# Editing a nanobody against a Desulfovibrio vulgaris universal stress protein

The target is a universal stress protein family member from Desulfovibrio vulgaris.

Target sequence: MKLLVPYDGSPQSDKALDTAVHLAQGMGGAIVVVNVVPDLCLMSEEIPAGDCDAVSRALDMNGSVALHRAGEKLKGSGVEVETVMKSGRIVDSILDVAQERSIDCIVIGAHGRHKALRMLLGSVSSKVAELSSCNVLIVK

Starting nanobody, numbered sequentially along the chain: EVQLVESGGGVVQPGGSLRLSCVASRITYSLDYMAWYRQTPGNQRDWLATIGRSGFAAYADSVKGRFTVSRDNAKNTVYLQMNSLRPEDTALYYCRDLTHGYWGQGTLVTVSS

The predicted pose of the binder on its target:
Amino acid sequence: MKLLVPYDGSPQSDKALDTAVHLAQGMGGAIVVVNVVPDLCLMSEEIPAGDCDAVSRALDMNGSVALHRAGEKLKGSGVEVETVMKSGRIVDSILDVAQERSIDCIVIGAHGRHKALRMLLGSVSSKVAELSSCNVLIVK
Amino acid sequence: EVQLVESGGGVVQPGGSLRLSCVASRITYSLDYMAWYRQTPGNQRDWLATIGRSGFAAYADSVKGRFTVSRDNAKNTVYLQMNSLRPEDTALYYCRDLTHGYWGQGTLVTVSS
């Protein structure tokens, strides 16, 4: 069984990663950790074209640190781990990795928007749950 | 909804410094990429800087070397340290959650002698 964890180093993504590790340990599964770096130069017209290399490099560095942290957390877990960095739209990129790596379940952190509103799924987790063809486990 | 509130604006003489803060309330775990923008009347908002959760940043050429963006993730706060201020830095300064597109209300910076 192969689990996909979208990961950005936030507390919610840490919780999702911890849950995925526990599940994979119990069933002898593997984990793919994905960080999606938004392509801000394609998505934001306010960033001048001459600054795109610097922006992209800074975003890639932030993504690389997040994935390195995830890999370090999983060392010694006994779980097979692959890390993947994608550039693009967040939801589409998560779903593309799920297909490309034949993922059985996406394990994703809920975005805790406001506790009084029952917290509802964040826009990424809700769209992933809506559009995914594989099972999605939302970690609160 | 996430609420972004900027503060720290004010009036300063040329060559002076100010530090802006942007505090995110109604906590969201998706505040990965944050940015600062500024706007003068009659113009569109200009991008100044972007910072990711791990602290790596990029800057517009117009402010590179004078402005520094930083963040304190435990406080859900992003800072803009502005040094060597010039009259053309007079503007309304906004923070933005680039992941979700939310804007703050802005804080006014006036640089005049």
């Amino acid at each position: 069984m192969k689990l996909l964890v979208p990961y950005d180093g936030s507390p919610q993504s840490d919780k999702a990663l911890d849950t995925a590790v526990h599940l994979a340990q119990g069933m002898g599964g593997a984990i793919v950790v994905v960080n999606v770096v938004p392509d801000l130069c394609l998505m934001s017209e306010e960033i001048p074209a001459g600054d795109c290399d610097a922006v992209s490099r800074a975003l890639d560095m932030n993504g690389s640190v997040a994935l390195h942290r995830a890999g370090e957390k999983l060392k010694g877990s006994g779980v097979e781990v692959e890390t993947v960095m994608k550039s693009g739209r967040i939801v589409d990129s998560i779903l593309d990795v799920a297909q490309e790596r034949s993922i059985d379940c996406i394990v994703i952190g809920a975005h805790g928007r406001h506790k009084a509103l029952r917290m509802l799924l964040g826009s990424v987790s809700s769209k992933v749950a809506e559009l995914s063809s594989c099972n999605v486990l939302i970690v609160k | 909804e996430v609420q972004l509130v900027e503060s720290g604006g004010g009036v300063v003489q040329p060559g002076g410094s100010l530090r802006l803060s942007c505090v995110a309330s109604r906590i969201t775990y998706s505040l990965d990429y944050m940015a600062w923008y500024r706007q003068t009347p009659g113009n569109q908002r200009d991008w100044l800087a972007t910072i990711g959760r791990s602290g790596f940043a990029a800057y517009a050429d117009s402010v590179k070397g004078r402005f520094t963006v930083s963040r304190d993730n435990a406080k859900n706060t992003v800072y803009l340290q502005m040094n060597s201020l010039r009259p053309e830095d007079t503007a309304l300064y906004y923070c933005r959650d680039l992941t979700h597109g939310y804007w703050g209300q802005g804080t006014l910076v006036t640089v005049s002698s």

All structures and effects on binding are computed estimates that have not been tested experimentally.

## CDR2 and CDR3

The first step pairs p.Ala58Val with p.Arg96Pro in the binder, and is predicted to hurt binding. Binder Ala58 originally rests against target Ala54 and Val55, while binder Arg96 forms a salt bridge with target Glu46. The variant cannot be placed reliably. Proline cannot keep the salt bridge and valine may crowd the target helix, so either could be responsible. The starting design remains the current lead.

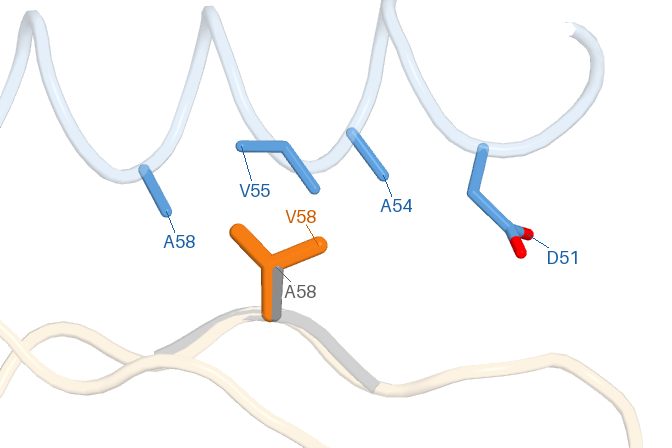
The p.Ala58Val edit is laid onto the earlier pose, with the old side chain gray, the new one orange, and target Asp51, Ala54, Val55 and Ala58 blue. Dashes in these pictures mark polar contacts in a single prediction; the text goes by what most predictions agree on, which may be fewer bonds.

For p.Thr99Ile, the predicted result is a gain in binding. The binder's threonine only grazes target Ile90, whereas isoleucine packs against target Pro38, plausibly a better match for this nonpolar surface. Elsewhere, binder Arg53 gains a salt bridge to target Asp8 and a hydrogen bond to its backbone. This variant becomes the current lead.

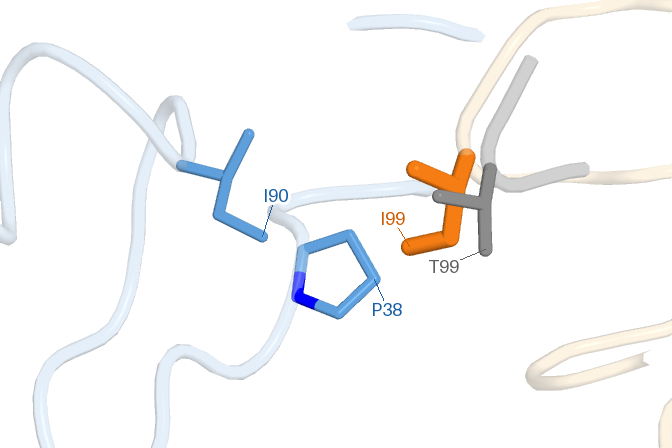
The p.Thr99Ile edit is shown with target Pro38 and Ile90.

## CDR1 and CDR2 around target Asn62

Together, p.Tyr33Phe and p.Phe56His render the modeled binder far less sticky, and neither is kept. In the current lead, binder Tyr33 contacts target Pro38, Leu59 and Asn62 and hydrogen-bonds to the Leu59 backbone. Binder Phe56 covers target Ala58, Met61, Asn62 and Val65. The variant has no dependable pose. The more polar histidine may suit that helical surface poorly, although its effect is not isolated.

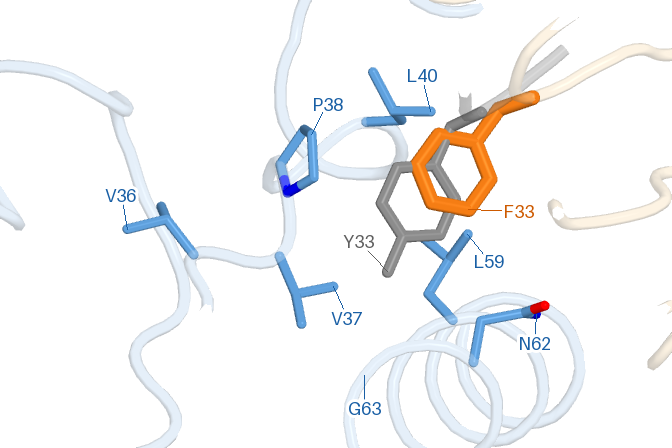
The p.Tyr33Phe edit is shown with target Pro38, Leu40, Leu59 and Asn62.

With p.Ser30Arg and p.Gly52Ile, affinity is expected to fall sharply, and the current lead stands. Binder Ser30 lies at the edge of target Ser10, Pro11 and His111, and binder Gly52 just reaches target Asn62. Both replacements are much larger and may lack room, but the new complex is too uncertain to show this.

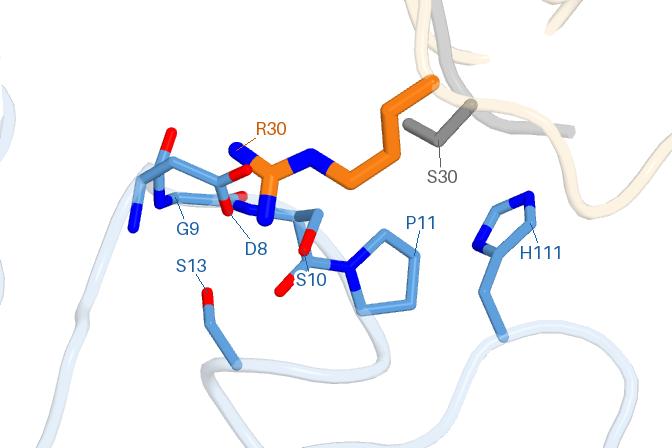
The p.Ser30Arg edit is laid onto the earlier pose beside target Ser10, Pro11 and His111.

On its own, p.Tyr33Trp seems binding-neutral in the prediction. Tryptophan retains the packing against target Pro38, Leu59 and Asn62 and adds target Leu40 and Ala58, but loses the hydrogen bond to the Leu59 backbone. Binder Trp47 also gains contact with target Glu46. The site apparently accepts a larger aromatic ring without rewarding it, and tyrosine stays.

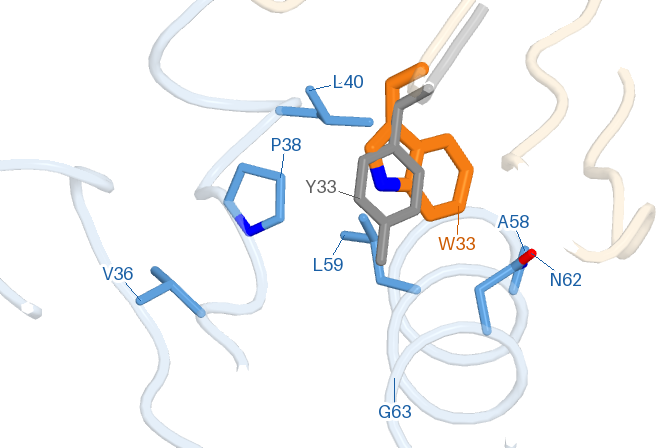
The p.Tyr33Trp edit is shown with target Pro38, Leu40, Ala58, Leu59 and Asn62.

The computed verdict on p.Phe56Gln with p.Ala57Ile is a large loss of binding, and both are discarded. Glutamine removes the ring that covers target Met61 and Val65, while isoleucine adds bulk where binder Ala57 only brushes target Ala58. No credible placement emerges, so lost nonpolar packing is only a possible explanation.

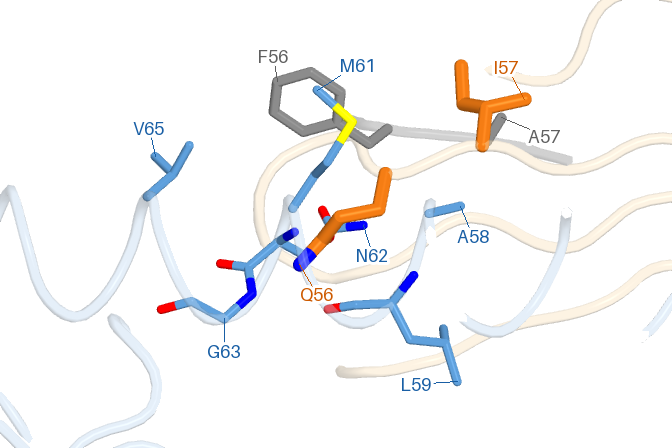
The p.Phe56Gln and p.Ala57Ile edits are laid onto the earlier pose near target Ala58, Met61, Asn62 and Val65.

Combining p.Tyr29Phe with p.Gly52Pro makes the binder much less adherent in the model, leaving the current lead unchanged. Binder Tyr29 leans on target His111, a contact phenylalanine could in principle preserve. Proline restricts the backbone far more than glycine and might distort CDR2 beside target Asn62, though the variant's contacts cannot be established.

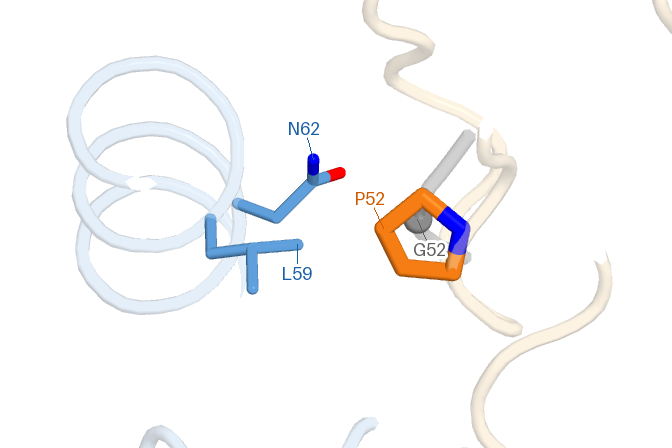
The p.Gly52Pro edit is shown with target Leu59 and Asn62.

When p.Gly52Pro is paired instead with p.Phe56His, predicted affinity drops steeply, and the pair is set aside. Both binder positions adjoin target Asn62 in the current lead, and the variant finds no trustworthy pose. A stiffened loop and a more polar ring could each contribute, but neither edit is tested alone.

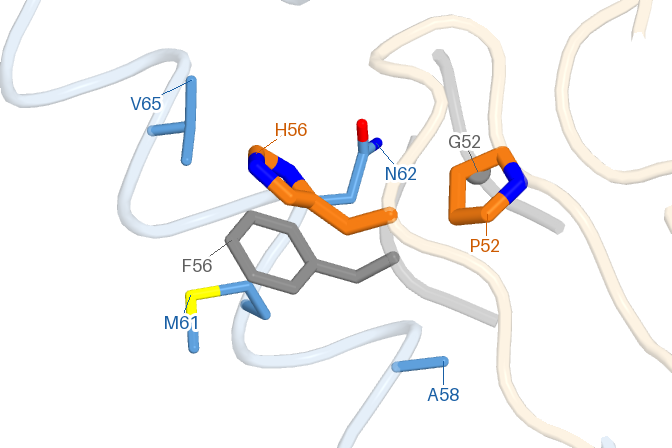
The p.Phe56His and p.Gly52Pro edits are shown with target Ala58, Met61, Asn62 and Val65.

## Contacts near target Asp8, Leu40 and Arg113

The next step, p.Arg26Lys with p.Arg53Lys, appears to weaken predicted binding and is not retained. Binder position 26 has no stable contact before or after. Binder Arg53, however, bonds to target Asp8 and packs along Asp8, Gly9 and Ser10, whereas lysine merely skims target Ser10 and Asn62. Binder Tyr33 also gains target Leu40 but loses its Asn62 contact and Leu59 hydrogen bond. Positive charge alone may not replace arginine's broad, hydrogen-bonding guanidinium group.

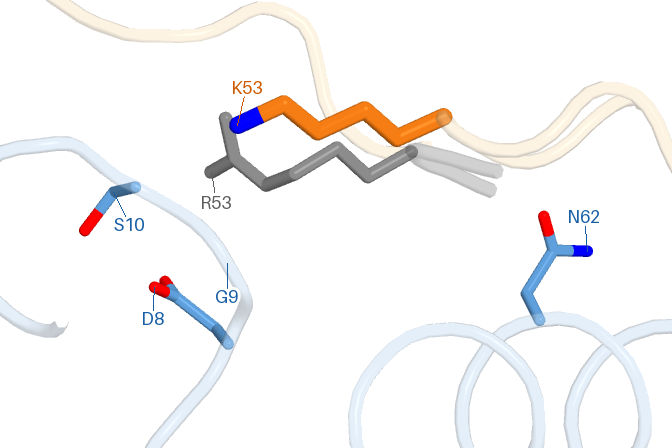
The p.Arg53Lys edit is shown with target Asp8, Gly9, Ser10 and Asn62.

The prediction for p.Ser54Gly with p.Leu98Phe is a gain in binding, and both enter the current lead. Binder Gly54 gives up serine's packing against target Asn62 and Val65 but keeps the backbone hydrogen bond to Asn62. Binder Phe98 retains target Leu40 and reaches Ser44, which also gains a hydrogen bond from binder Tyr37. Meanwhile, binder Tyr33 loses its hydrogen bond to target Leu59, and binder Ile99 leaves target Pro38. The ring's longer reach may outweigh these losses, but the credit cannot be divided.

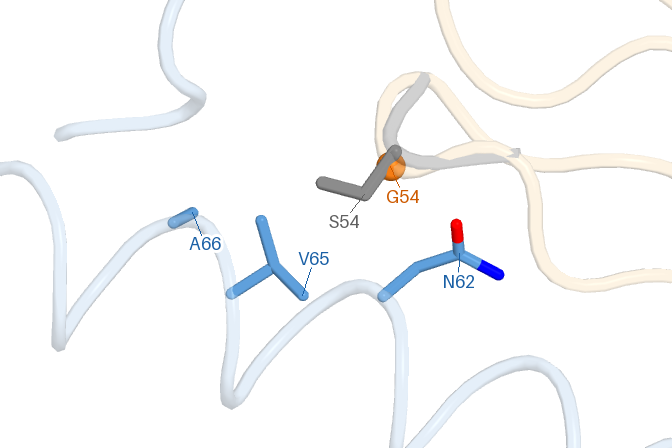
The p.Ser54Gly edit is shown with target Asn62, Val65 and Ala66.

In the model, p.Arg26Asp and p.Thr50Pro render the binder stickier, and both are carried forward. Binder Arg26 by now lies against the like-charged target Arg113, which aspartate scarcely contacts. Binder Thr50 only grazes target Leu40 and Leu59, whereas proline packs against both and against target Val55. Binder Tyr33 gains target Val37, and binder Trp47 hydrogen-bonds to target Asp51, which is no longer close to binder Asp61. Binder Thr28 loses a backbone hydrogen bond to target Gln12. Reduced repulsion and fuller nonpolar packing are both plausible causes.

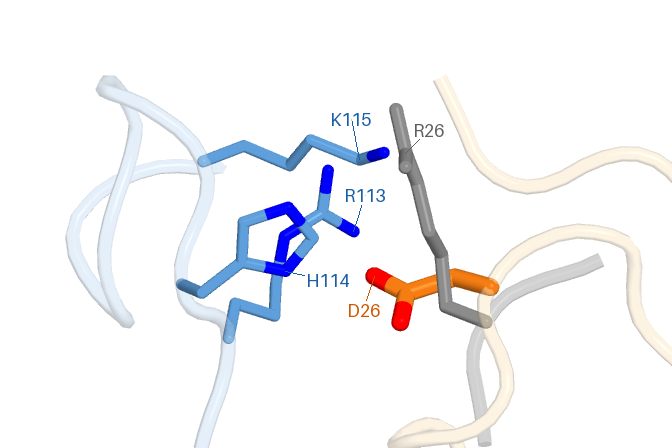
The p.Arg26Asp edit is shown with target Arg113, His114 and Lys115.

## CDR1 and the target's His111 loop

With p.Tyr29Ser, affinity is expected to stay about the same. The binder's tyrosine rests on target His111, while serine makes no lasting contact, which suggests that this packing contributes little. The current lead keeps Tyr29.

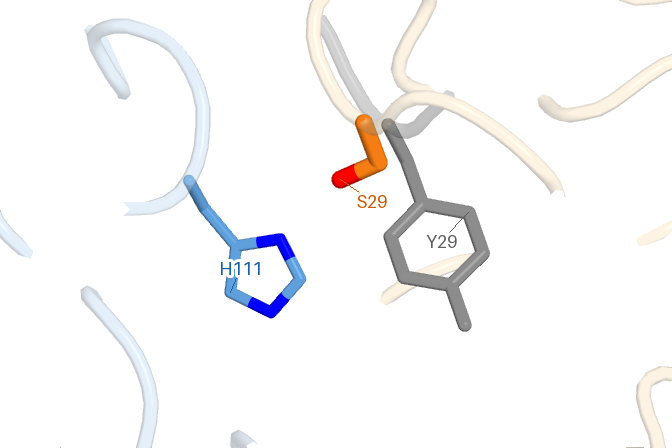
The p.Tyr29Ser edit is shown with target His111.

Next door, p.Thr28Tyr seems to leave modeled binding about level and is not adopted. Binder Thr28 touches target Gly112, hydrogen-bonds to its backbone, and makes a backbone hydrogen bond to target His111. Tyrosine instead lies along target Gly112, Arg113 and His114, apparently an even trade of hydrogen bonds for packing.

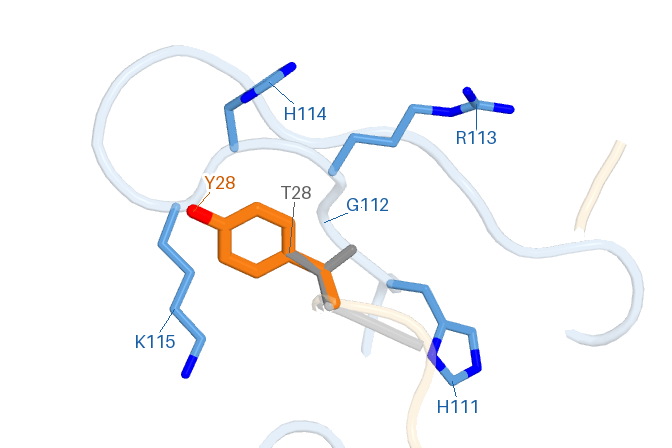
The p.Thr28Tyr edit is shown with target His111, Gly112, Arg113 and His114.

## The target helix from Leu59 to Val65

For p.Phe56Asp, the computed outcome is a large loss of binding, so phenylalanine stays. Its ring covers target Met61, Asn62 and Val65, whereas the aspartate variant cannot be positioned with confidence. This single edit isolates binder position 56 and suggests that a short, charged side chain is a poor partner for that largely nonpolar patch.

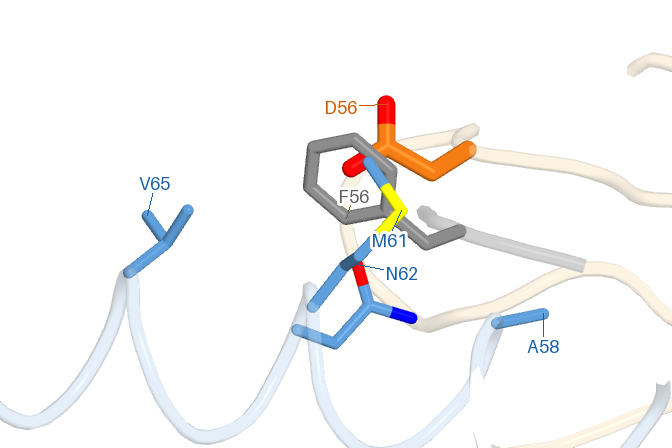
The p.Phe56Asp edit is shown with target Ala58, Met61, Asn62 and Val65.

Introducing p.Asp26Glu with p.Tyr33Asp leaves the binder far less sticky in the prediction, and neither is kept. Binder Asp26 hardly reaches target Arg113, and glutamate preserves its charge. Binder Tyr33 sits among target Val37, Pro38, Leu59 and Asn62, so replacing its ring with a carboxylate is the likelier cause. The paired edits and an unresolved pose leave this an inference.

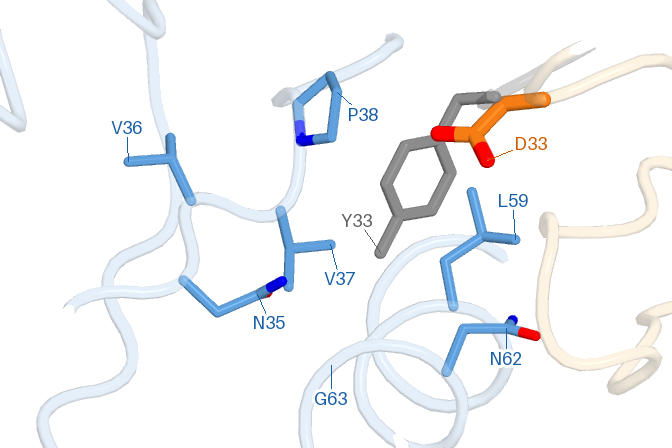
The p.Tyr33Asp edit is shown with target Val37, Pro38, Leu59 and Asn62.

## The interface as a whole

The best design carries p.Arg26Asp, p.Thr50Pro, p.Ser54Gly, p.Leu98Phe and p.Thr99Ile. It is predicted to bind far better than the starting nanobody, with moderate confidence in the modeled interface.

Final sequence: EVQLVESGGGVVQPGGSLRLSCVASDITYSLDYMAWYRQTPGNQRDWLAPIGRGGFAAYADSVKGRFTVSRDNAKNTVYLQMNSLRPEDTALYYCRDFIHGYWGQGTLVTVSS

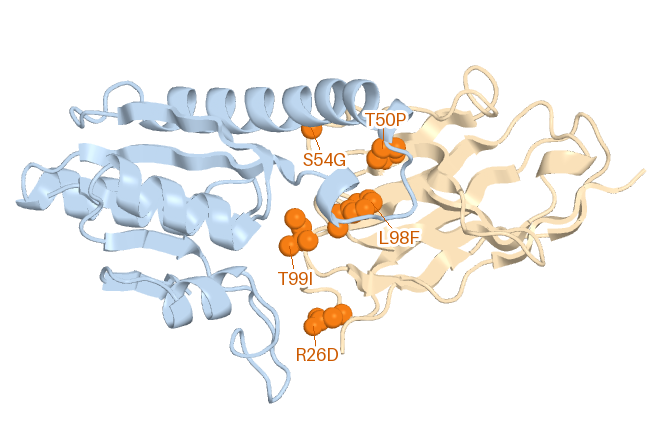
The final complex shows the target in pale blue and the binder in pale orange, with side chains that differ from the start as orange spheres.

The predictions favor nonpolar coverage of the target. This means an aromatic ring at binder position 33, tyrosine or tryptophan, against target Pro38 and Leu59, and phenylalanine at 56 against target Met61 and Val65. Binder Ile99, which ends up against target Ile90, helps on its own. Binder Pro50 and Phe98 both cover target Leu40, although each is supported only as half of a pair.

Around this packing, the favored design keeps binder Arg53 paired with target Asp8, binder Arg96 with target Glu46, and the backbone of binder residues 54 to 56 bonded to target Asn62. The binder's framework residues Tyr37 and Trp47 hydrogen-bond to target Ser44 and Asp51, respectively, while its positions 28 and 29 appear more forgiving. The predictions argue most directly against aspartate at binder position 56. Less directly, through paired edits, they discourage other polar residues there, aspartate at 33, bulk or proline at 52, replacement of Arg53 or Arg96, and a positive charge facing target Arg113.